Substitutions in a minibinder against a bacterial AMP-binding enzyme domain

The target was a bacterial AMP-binding enzyme C-terminal domain-containing protein.

Target sequence: MHTGDIDVMDQDGYAQITGRIEDMVIRSGENIYPREVEEFLCTHPDIVDAQVIGVPSEKYGEELMAWLRLRDGAPALTAEAILEFADGKISRHKIPRYVHVVDEFPMTVTGQVRKVEMREEALKLLDLER

Starting binder sequence: GEEEKEKILKINIRIFKLILKELEKFKEYIKDMYSEDEMYKRLNEAWDILIYEIFKNFSHEELEKMSDEEIIKFLQEKINKLKKELEKLKQ

This is the structural model for those sequences.
């Protein structure tokens, strides 16, 4: 089983893609798996949960935006603070350009995150709906 | 240059919006087939496939020259393949 690779291939590429890679973001010609970045971000002492999506890029197909839930009483985290935390620990292409601190993610009653709704809201937040 | 960056961003926003619109249609197709949790997992998987397939198959220069209808047709072809796979699983 390959982690981190897309192996599209025998008879039914969609099923194999979805069975090995739950999310994928294309940046700089390199596939980035949001779960890897989400897990890294949760090593930060103030971050209790992280969800990473792709948003439109001026250079690539997508670039990364992190939505963060913080522990009670934590100060807001900026993208610059996340860069400082992440630099030297993960590849720079995996460091989110955008950071959005929220109280709650959009999710189902049972806790499944609604990433399509996050993407819709991200277009509004980044003033990209035009 | 700045002109090239603005052009690339505009194309990417257009692609994002078209995918979101087609996924709303796909959501309506699958909403009664799955729990809400599984529906959203399927939507995220579909997103990953569509964004990958678009940028695997077309450069930004090619996308700029394509009409929305041509892009939508491509997206719908990929979604139709997903629908067929889901129909197989129901058998």

The structures here were modeled rather than measured, so every effect on binding is itself a prediction.

We began by changing the binder's isoleucine 13 to valine. Ile13, in helix 1, rested against the target's Pro56 and Leu128. The variant ranked far lower, and the starting design remained the template, our best design so far. No reliable bound arrangement emerged, so it was unclear why losing a methyl group cost so much.

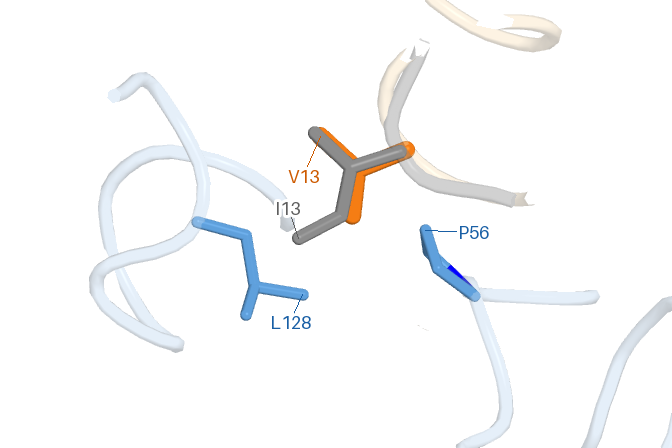
Isoleucine 13 to valine, overlaid on the earlier pose near target Pro56 and Leu128, with the old side chain gray, the new one orange and target residues blue. The close-ups each come from a single predicted structure, whose polar contacts are dashed; the description keeps to bonds found in a majority of the models.

The next step paired that same substitution with lysine 5 to glutamate. Lys5, also in helix 1, lay against the target's Glu58. Predicted affinity rose, and the pair entered the template. Glu5 and Val13 kept their predecessors' contacts, while the binder's Tyr40 and Leu43 lost touch with target Val116. Only Glu5 distinguished this variant from the previous one, but the contacts did not explain why an acid beside another acid should help.

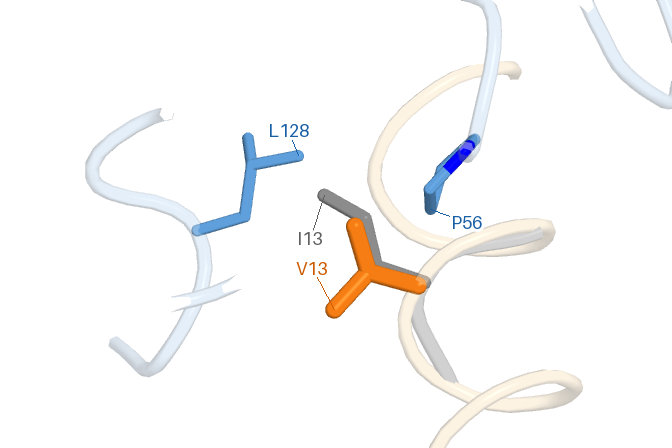
Isoleucine 13 to valine, with target Pro56 and Leu128.

In helix 2, we changed asparagine 44, which touched the target's Lys115, to tyrosine. This was a much poorer predicted binder, and the template stood. The model found no convincing placement for it; perhaps the aromatic ring was too bulky for the site.

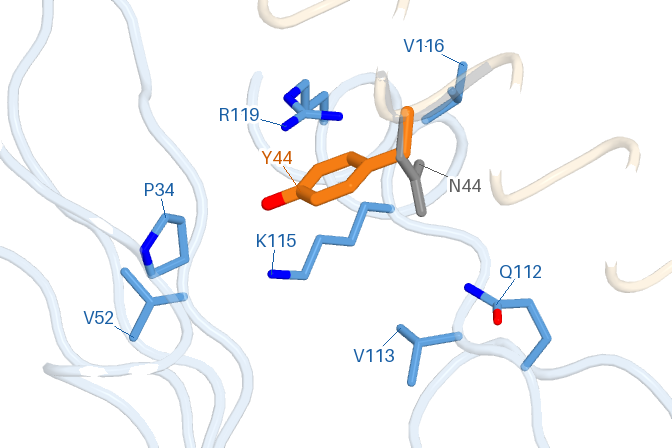
Asparagine 44 to tyrosine, overlaid on the earlier pose among target residues including Lys115, Val116 and Arg119.

Then came leucine 82 to phenylalanine, at a helix 4 position with no consistent target contact. The variant was predicted to bind more tightly and became the template. Phe82 also stayed off the interface, but the binder repositioned and its Asn44 gained a hydrogen bond to target Arg119. The effect was presumably indirect, perhaps through the packing of the binder's own helices.

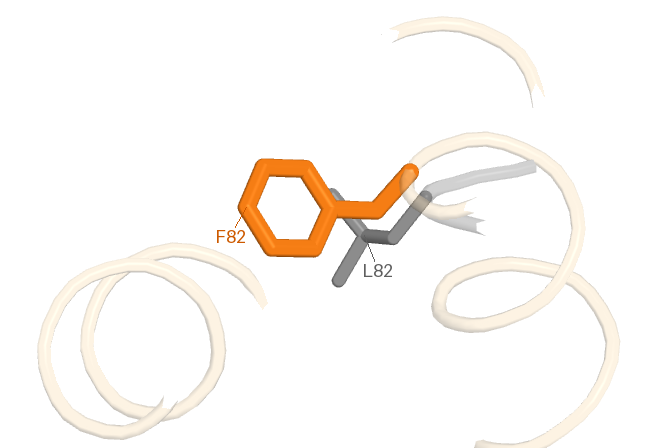
Leucine 82 to phenylalanine, with no target residue near enough to draw.

Back in helix 1, one step combined leucine 9 to isoleucine with isoleucine 11 to valine. Leu9 sat against the target's Pro56, Ser57, Glu58 and Leu128, whereas Ile11 had no regular partner. Predicted affinity fell, and neither was kept. Ile9 touched the same residues and Val11 remained off the interface, though the binder moved. The contacts offered no explanation, and neither substitution could be singled out.

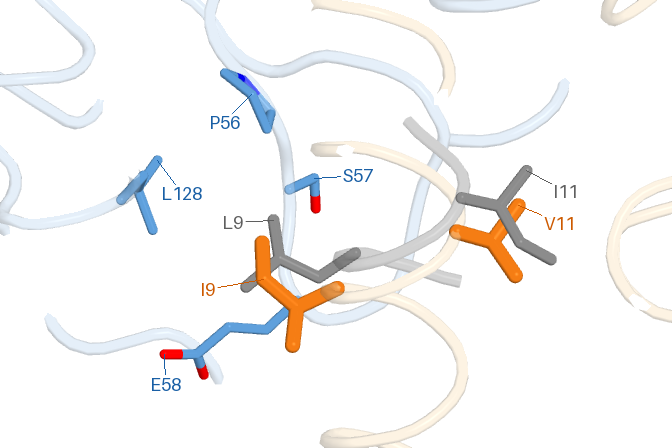
Leucine 9 to isoleucine and isoleucine 11 to valine, with target Pro56, Ser57, Glu58 and Leu128.

We next took aspartate 37 to glutamine. From helix 2, Asp37 hydrogen-bonded to Thr108 and Thr110 in a target loop and leaned on Gln112. The substitution was expected to reduce affinity sharply and was dropped. Gln37 retained Thr110 and Gln112 but lost the bond to Thr108; the binder also shifted, and its Asn44 let go of target Arg119. A short carboxylate probably suited the paired threonines better than a longer amide.

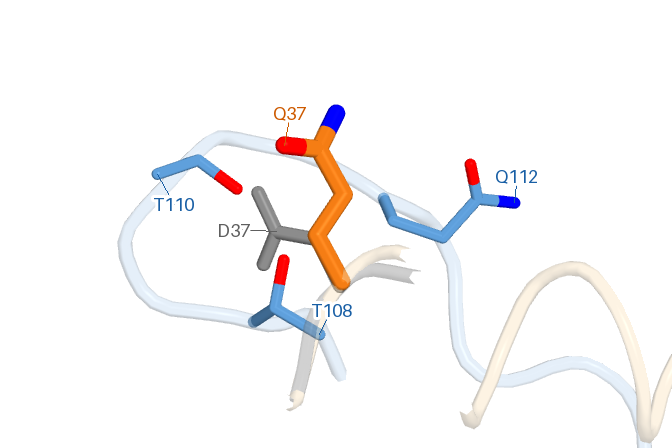
Aspartate 37 to glutamine near target Thr108, Thr110 and Gln112, with the old binder overlaid on the new pose.

The following step changed valine 13 to lysine, where the binder met target Pro56 and Leu128. It ranked far lower, so valine stayed. No dependable pose was found, but a charged side chain was plausibly a poor match for those nonpolar neighbors.

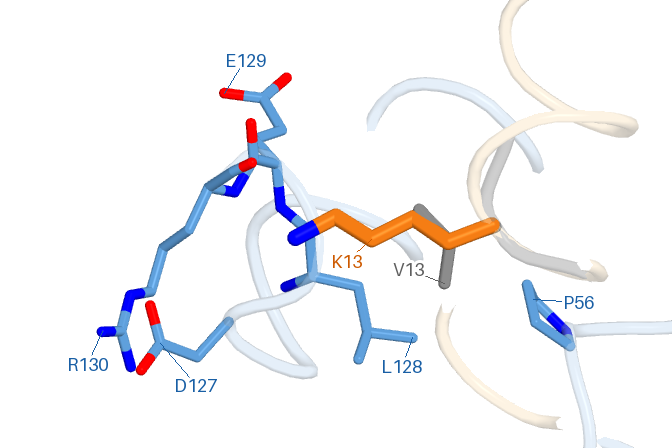
Valine 13 to lysine, overlaid on the earlier pose near target Pro56, Asp127, Leu128, Glu129 and Arg130.

We then combined isoleucine 8 to aspartate with glutamate 36 to aspartate. Ile8, in helix 1, touched the target's Glu58; Glu36, in helix 2, touched its Thr108 and formed a salt bridge with its Arg114. The pair was predicted to bind more weakly and was set aside. In a shifted pose, Asp8 only grazed target Ser57 and Glu58, while Asp36 kept Thr108 but lost the salt bridge, probably for lack of reach. Either could have contributed.

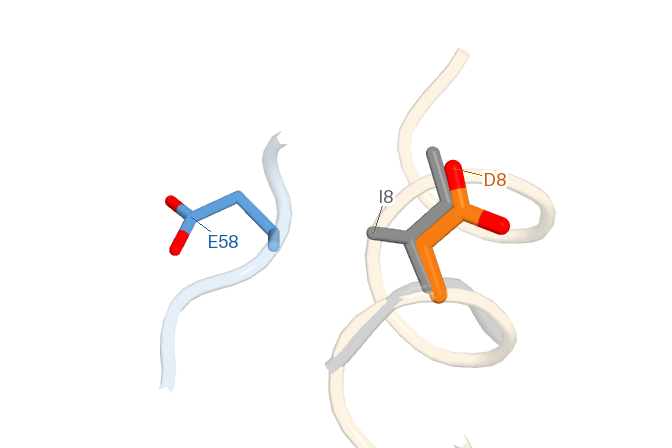
Isoleucine 8 to aspartate near target Glu58, with the old binder overlaid on the new pose.

Another step took aspartate 37, the partner of target Thr108, Thr110 and Gln112, to leucine. Predicted affinity fell steeply, leaving the template unchanged. Leu37 still touched Gln112 but could not hydrogen-bond to the threonines, which likely left their hydroxyls poorly satisfied.

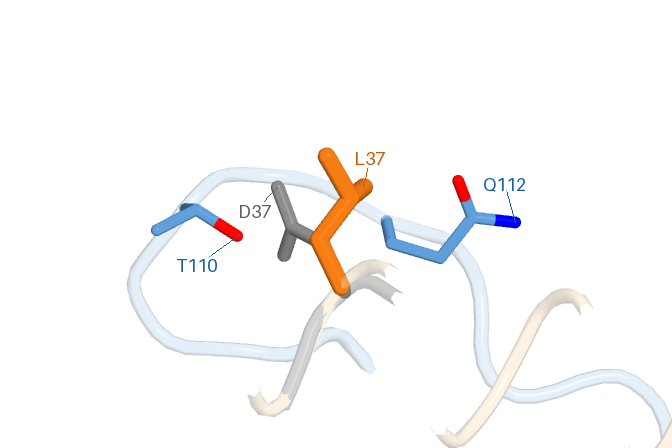
Aspartate 37 to leucine near target Thr110 and Gln112, with the old binder overlaid on the new pose.

In helix 1, we changed asparagine 12 to leucine. Asn12 nestled against the target's Pro56 and Gly61 and hydrogen-bonded to the backbone of its Ser57 and Tyr60. The result was a far poorer predicted binder, and we kept asparagine. Leu12 held only Gly61. The binder's Phe55 lost contact with that glycine, and its Glu5 came close to the like charge of target Glu58. Leucine matched asparagine roughly in shape, so the missing backbone bonds were the likely cause.

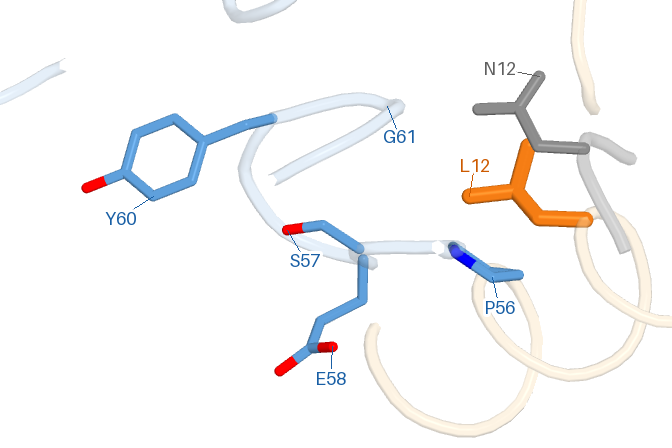
Asparagine 12 to leucine, with target Pro56, Ser57, Glu58, Tyr60 and Gly61.

Next was glutamate 36 to phenylalanine, at the residue that touched target Thr108 and paired with target Arg114. This was expected to reduce affinity greatly and was not retained. Phe36 merely brushed Thr108, with no salt bridge. The binder's Tyr40 gained packing against target Glu117, but its Asn44 lost the bond to Arg119. The ring apparently could not stand in for the charge pair.

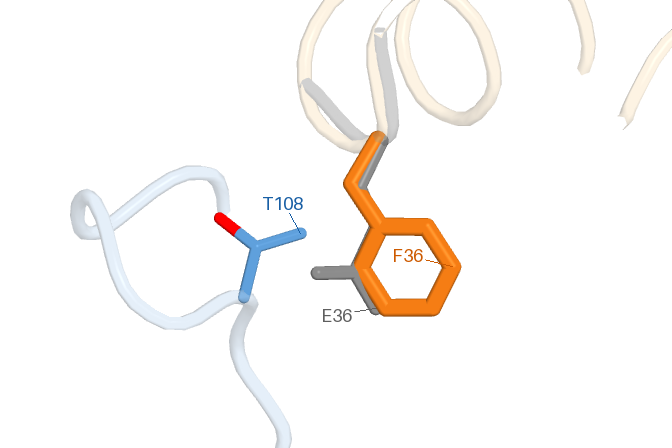
Glutamate 36 to phenylalanine near target Thr108, with the old binder overlaid on the new pose.

We also tried glutamate 36 to methionine together with glutamate 62 to aspartate. Glu36 again started with its Thr108 contact and Arg114 salt bridge, while the binder's Glu62, in helix 3, had no lasting target contact. The variant ranked much lower and was discarded. Met36 kept Thr108 but not the salt bridge, Asp62 stayed away from the target, and binder Asn44 again lost target Arg119. This fitted a need for glutamate at 36, although the substitutions were not separated.

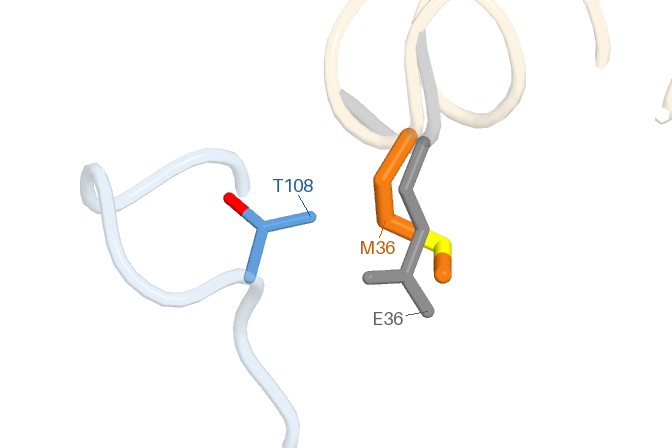
Glutamate 36 to methionine near target Thr108, with the old binder overlaid on the new pose.

Then we changed asparagine 12 to aspartate, at the position bonded to the backbone of target Ser57 and Tyr60. The variant was predicted to bind far more weakly, so the template held. Asp12 only skimmed target Pro56 and Glu58. As the binder shifted, its Glu5 and Ile8 left Glu58 and its Leu9 left Pro56, while its Phe16, Leu20 and Asp48 picked up target Arg119, Leu123 and Ile21, respectively. Like leucine, aspartate lacked a side-chain hydrogen-bond donor, which this loop seemed to require.

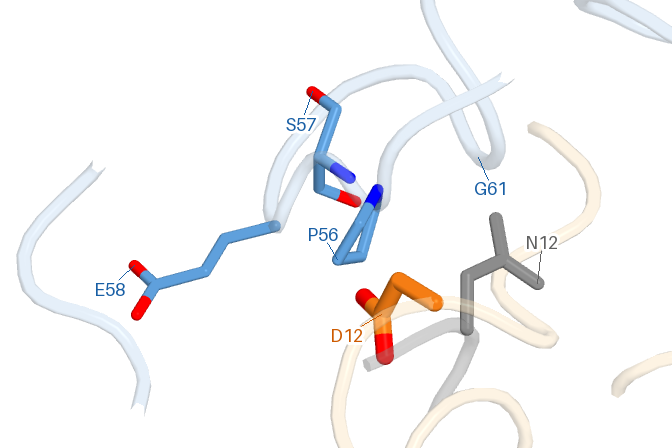
Asparagine 12 to aspartate near target Pro56, Ser57, Glu58 and Gly61, with the old binder overlaid on the new pose.

In helix 2, we took aspartate 48 to serine. Asp48 had begun near the like charge of target Asp23, but in the current template it only grazed target Arg119. Predicted affinity rose, and serine joined the template. Ser48 lightly touched the target loop from Ile21 to Met24, and the binder's Ile49 gained a contact with Ile21. Removing a negative charge may have eased the approach to that loop's Glu22 and Asp23.

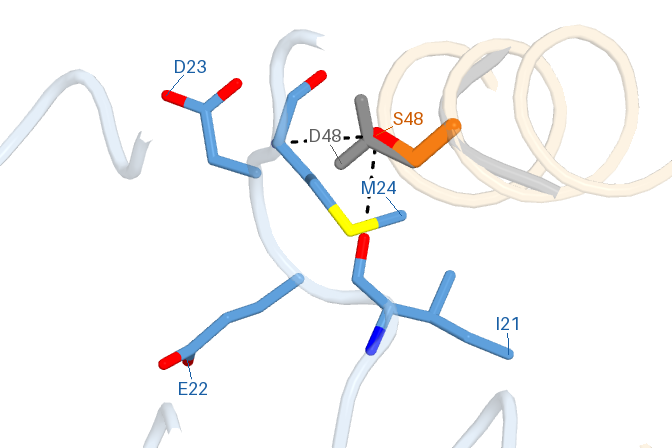
Aspartate 48 to serine near target Ile21, Glu22, Asp23 and Met24, with the old binder overlaid on the new pose.

The next step was isoleucine 8 to glutamate. Ile8 now lay against target Glu58 and Lys59. This was a poorer predicted binder, and isoleucine stayed. Glu8 made only glancing contact with Glu58. Binder Leu43 regained target Val116, but binder Asn12 lost its bond to Tyr60, Ile49 left Ile21 and Phe55 left Gly61. An acid here seemed to give up useful nonpolar packing, in keeping with the earlier aspartate.

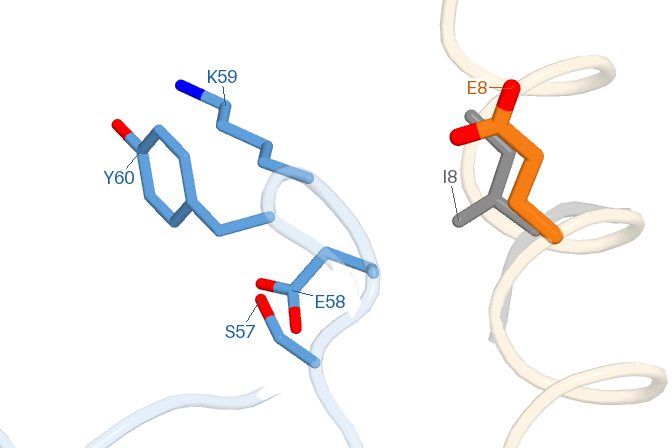
Isoleucine 8 to glutamate, with target Ser57, Glu58, Lys59 and Tyr60.

A helical turn away, we changed glutamate 5, which also touched target Glu58 and Lys59, to tryptophan. Predicted affinity was essentially unchanged, and the template kept glutamate. Trp5 contacted Glu58 alone, and binder Leu9 lost target Ser57. The position apparently had room for a large ring and no strict need for a negative charge.

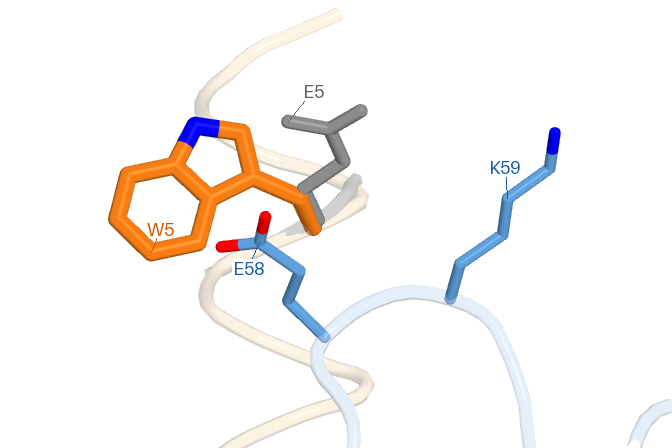
Glutamate 5 to tryptophan, with target Glu58 and Lys59.

We then paired isoleucine 8 to glutamate with aspartate 37 to glutamate. Ile8 rested on target Glu58 and Lys59, and Asp37 bonded to target Thr108 and Thr110. Predicted affinity fell sharply, and neither was adopted. Glu8 scarcely reached its neighbors, and Glu37 kept Thr110 and Gln112 but lost Thr108. Binder Glu5, Leu9 and Asn12 also lost contact with target Lys59, Leu128 and Pro56, respectively. The drop exceeded that for Glu8 alone, suggesting that length mattered at 37 even with the charge preserved.

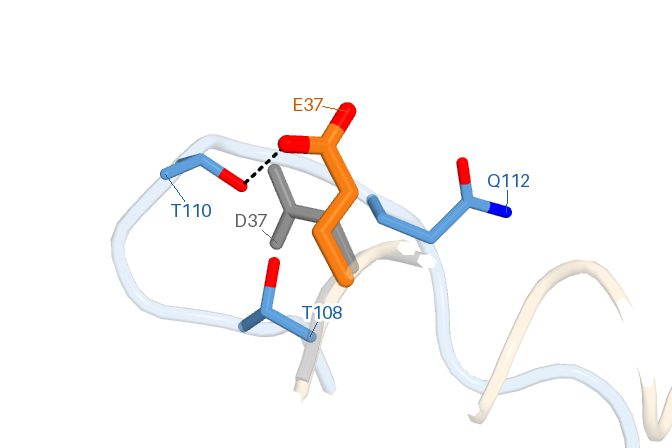
Aspartate 37 to glutamate, with target Thr108, Thr110 and Gln112.

In helix 2, we changed glutamate 53, which had no consistent target partner, to serine. The variant ranked about the same and was not carried forward. Ser53 just brushed the target's Asp12, so the position probably contributed little.

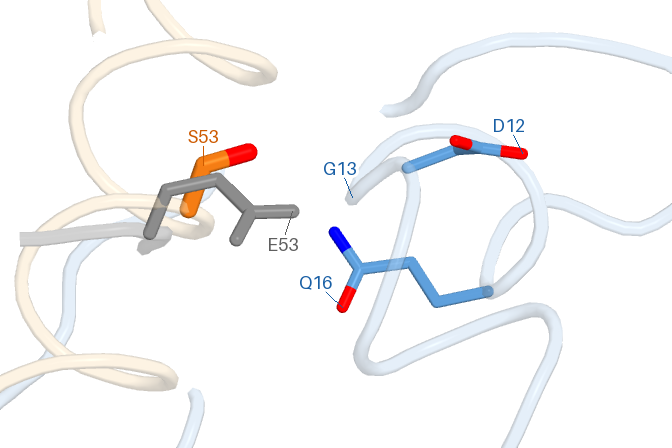
Glutamate 53 to serine, with target Asp12, Gly13 and Gln16.

The best design overall therefore carried lysine 5 to glutamate, isoleucine 13 to valine, aspartate 48 to serine and leucine 82 to phenylalanine. It ranked far higher than the start, and its interface was modeled with confidence.

Final binder sequence: GEEEEEKILKINVRIFKLILKELEKFKEYIKDMYSEDEMYKRLNEAWSILIYEIFKNFSHEELEKMSDEEIIKFLQEKINKFKKELEKLKQ

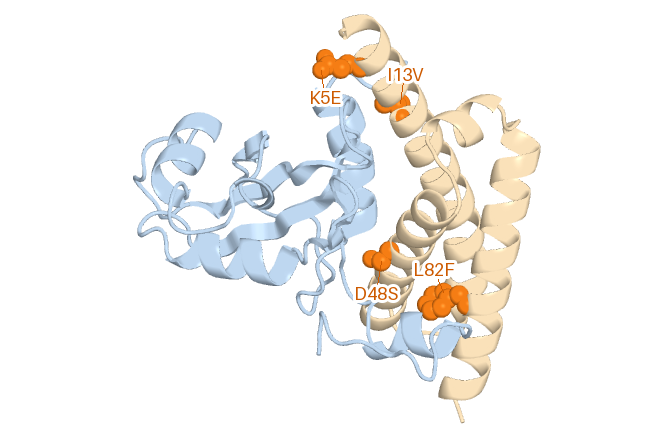
The final complex, with the target pale blue, the binder pale orange and the side chains that differ from the start as orange spheres.

So what did this target want? In helix 1, the predictions favored asparagine at 12, bonded to the backbone of target Ser57 and Tyr60 and flanked by nonpolar side chains at 8, 9 and 13. Valine served at 13 alongside Glu5, but not with the original lysine. In helix 2, they favored a glutamate at 36 to reach target Arg114, a short aspartate at 37 for target Thr108 and Thr110, asparagine at 44, and a small neutral serine at 48 beside the acidic loop. Phenylalanine was preferred at 82, away from the interface. The binder's Phe16, Tyr40, Trp47, Tyr52 and Phe55 supplied aromatic packing but were never varied, while positions 5 and 53 allowed some latitude. The predictions argued against acids at 8 and 12, leucine at 12, lysine at 13, tyrosine at 44, and replacements at 36 or 37 that gave up the salt bridge or the threonine hydrogen bonds.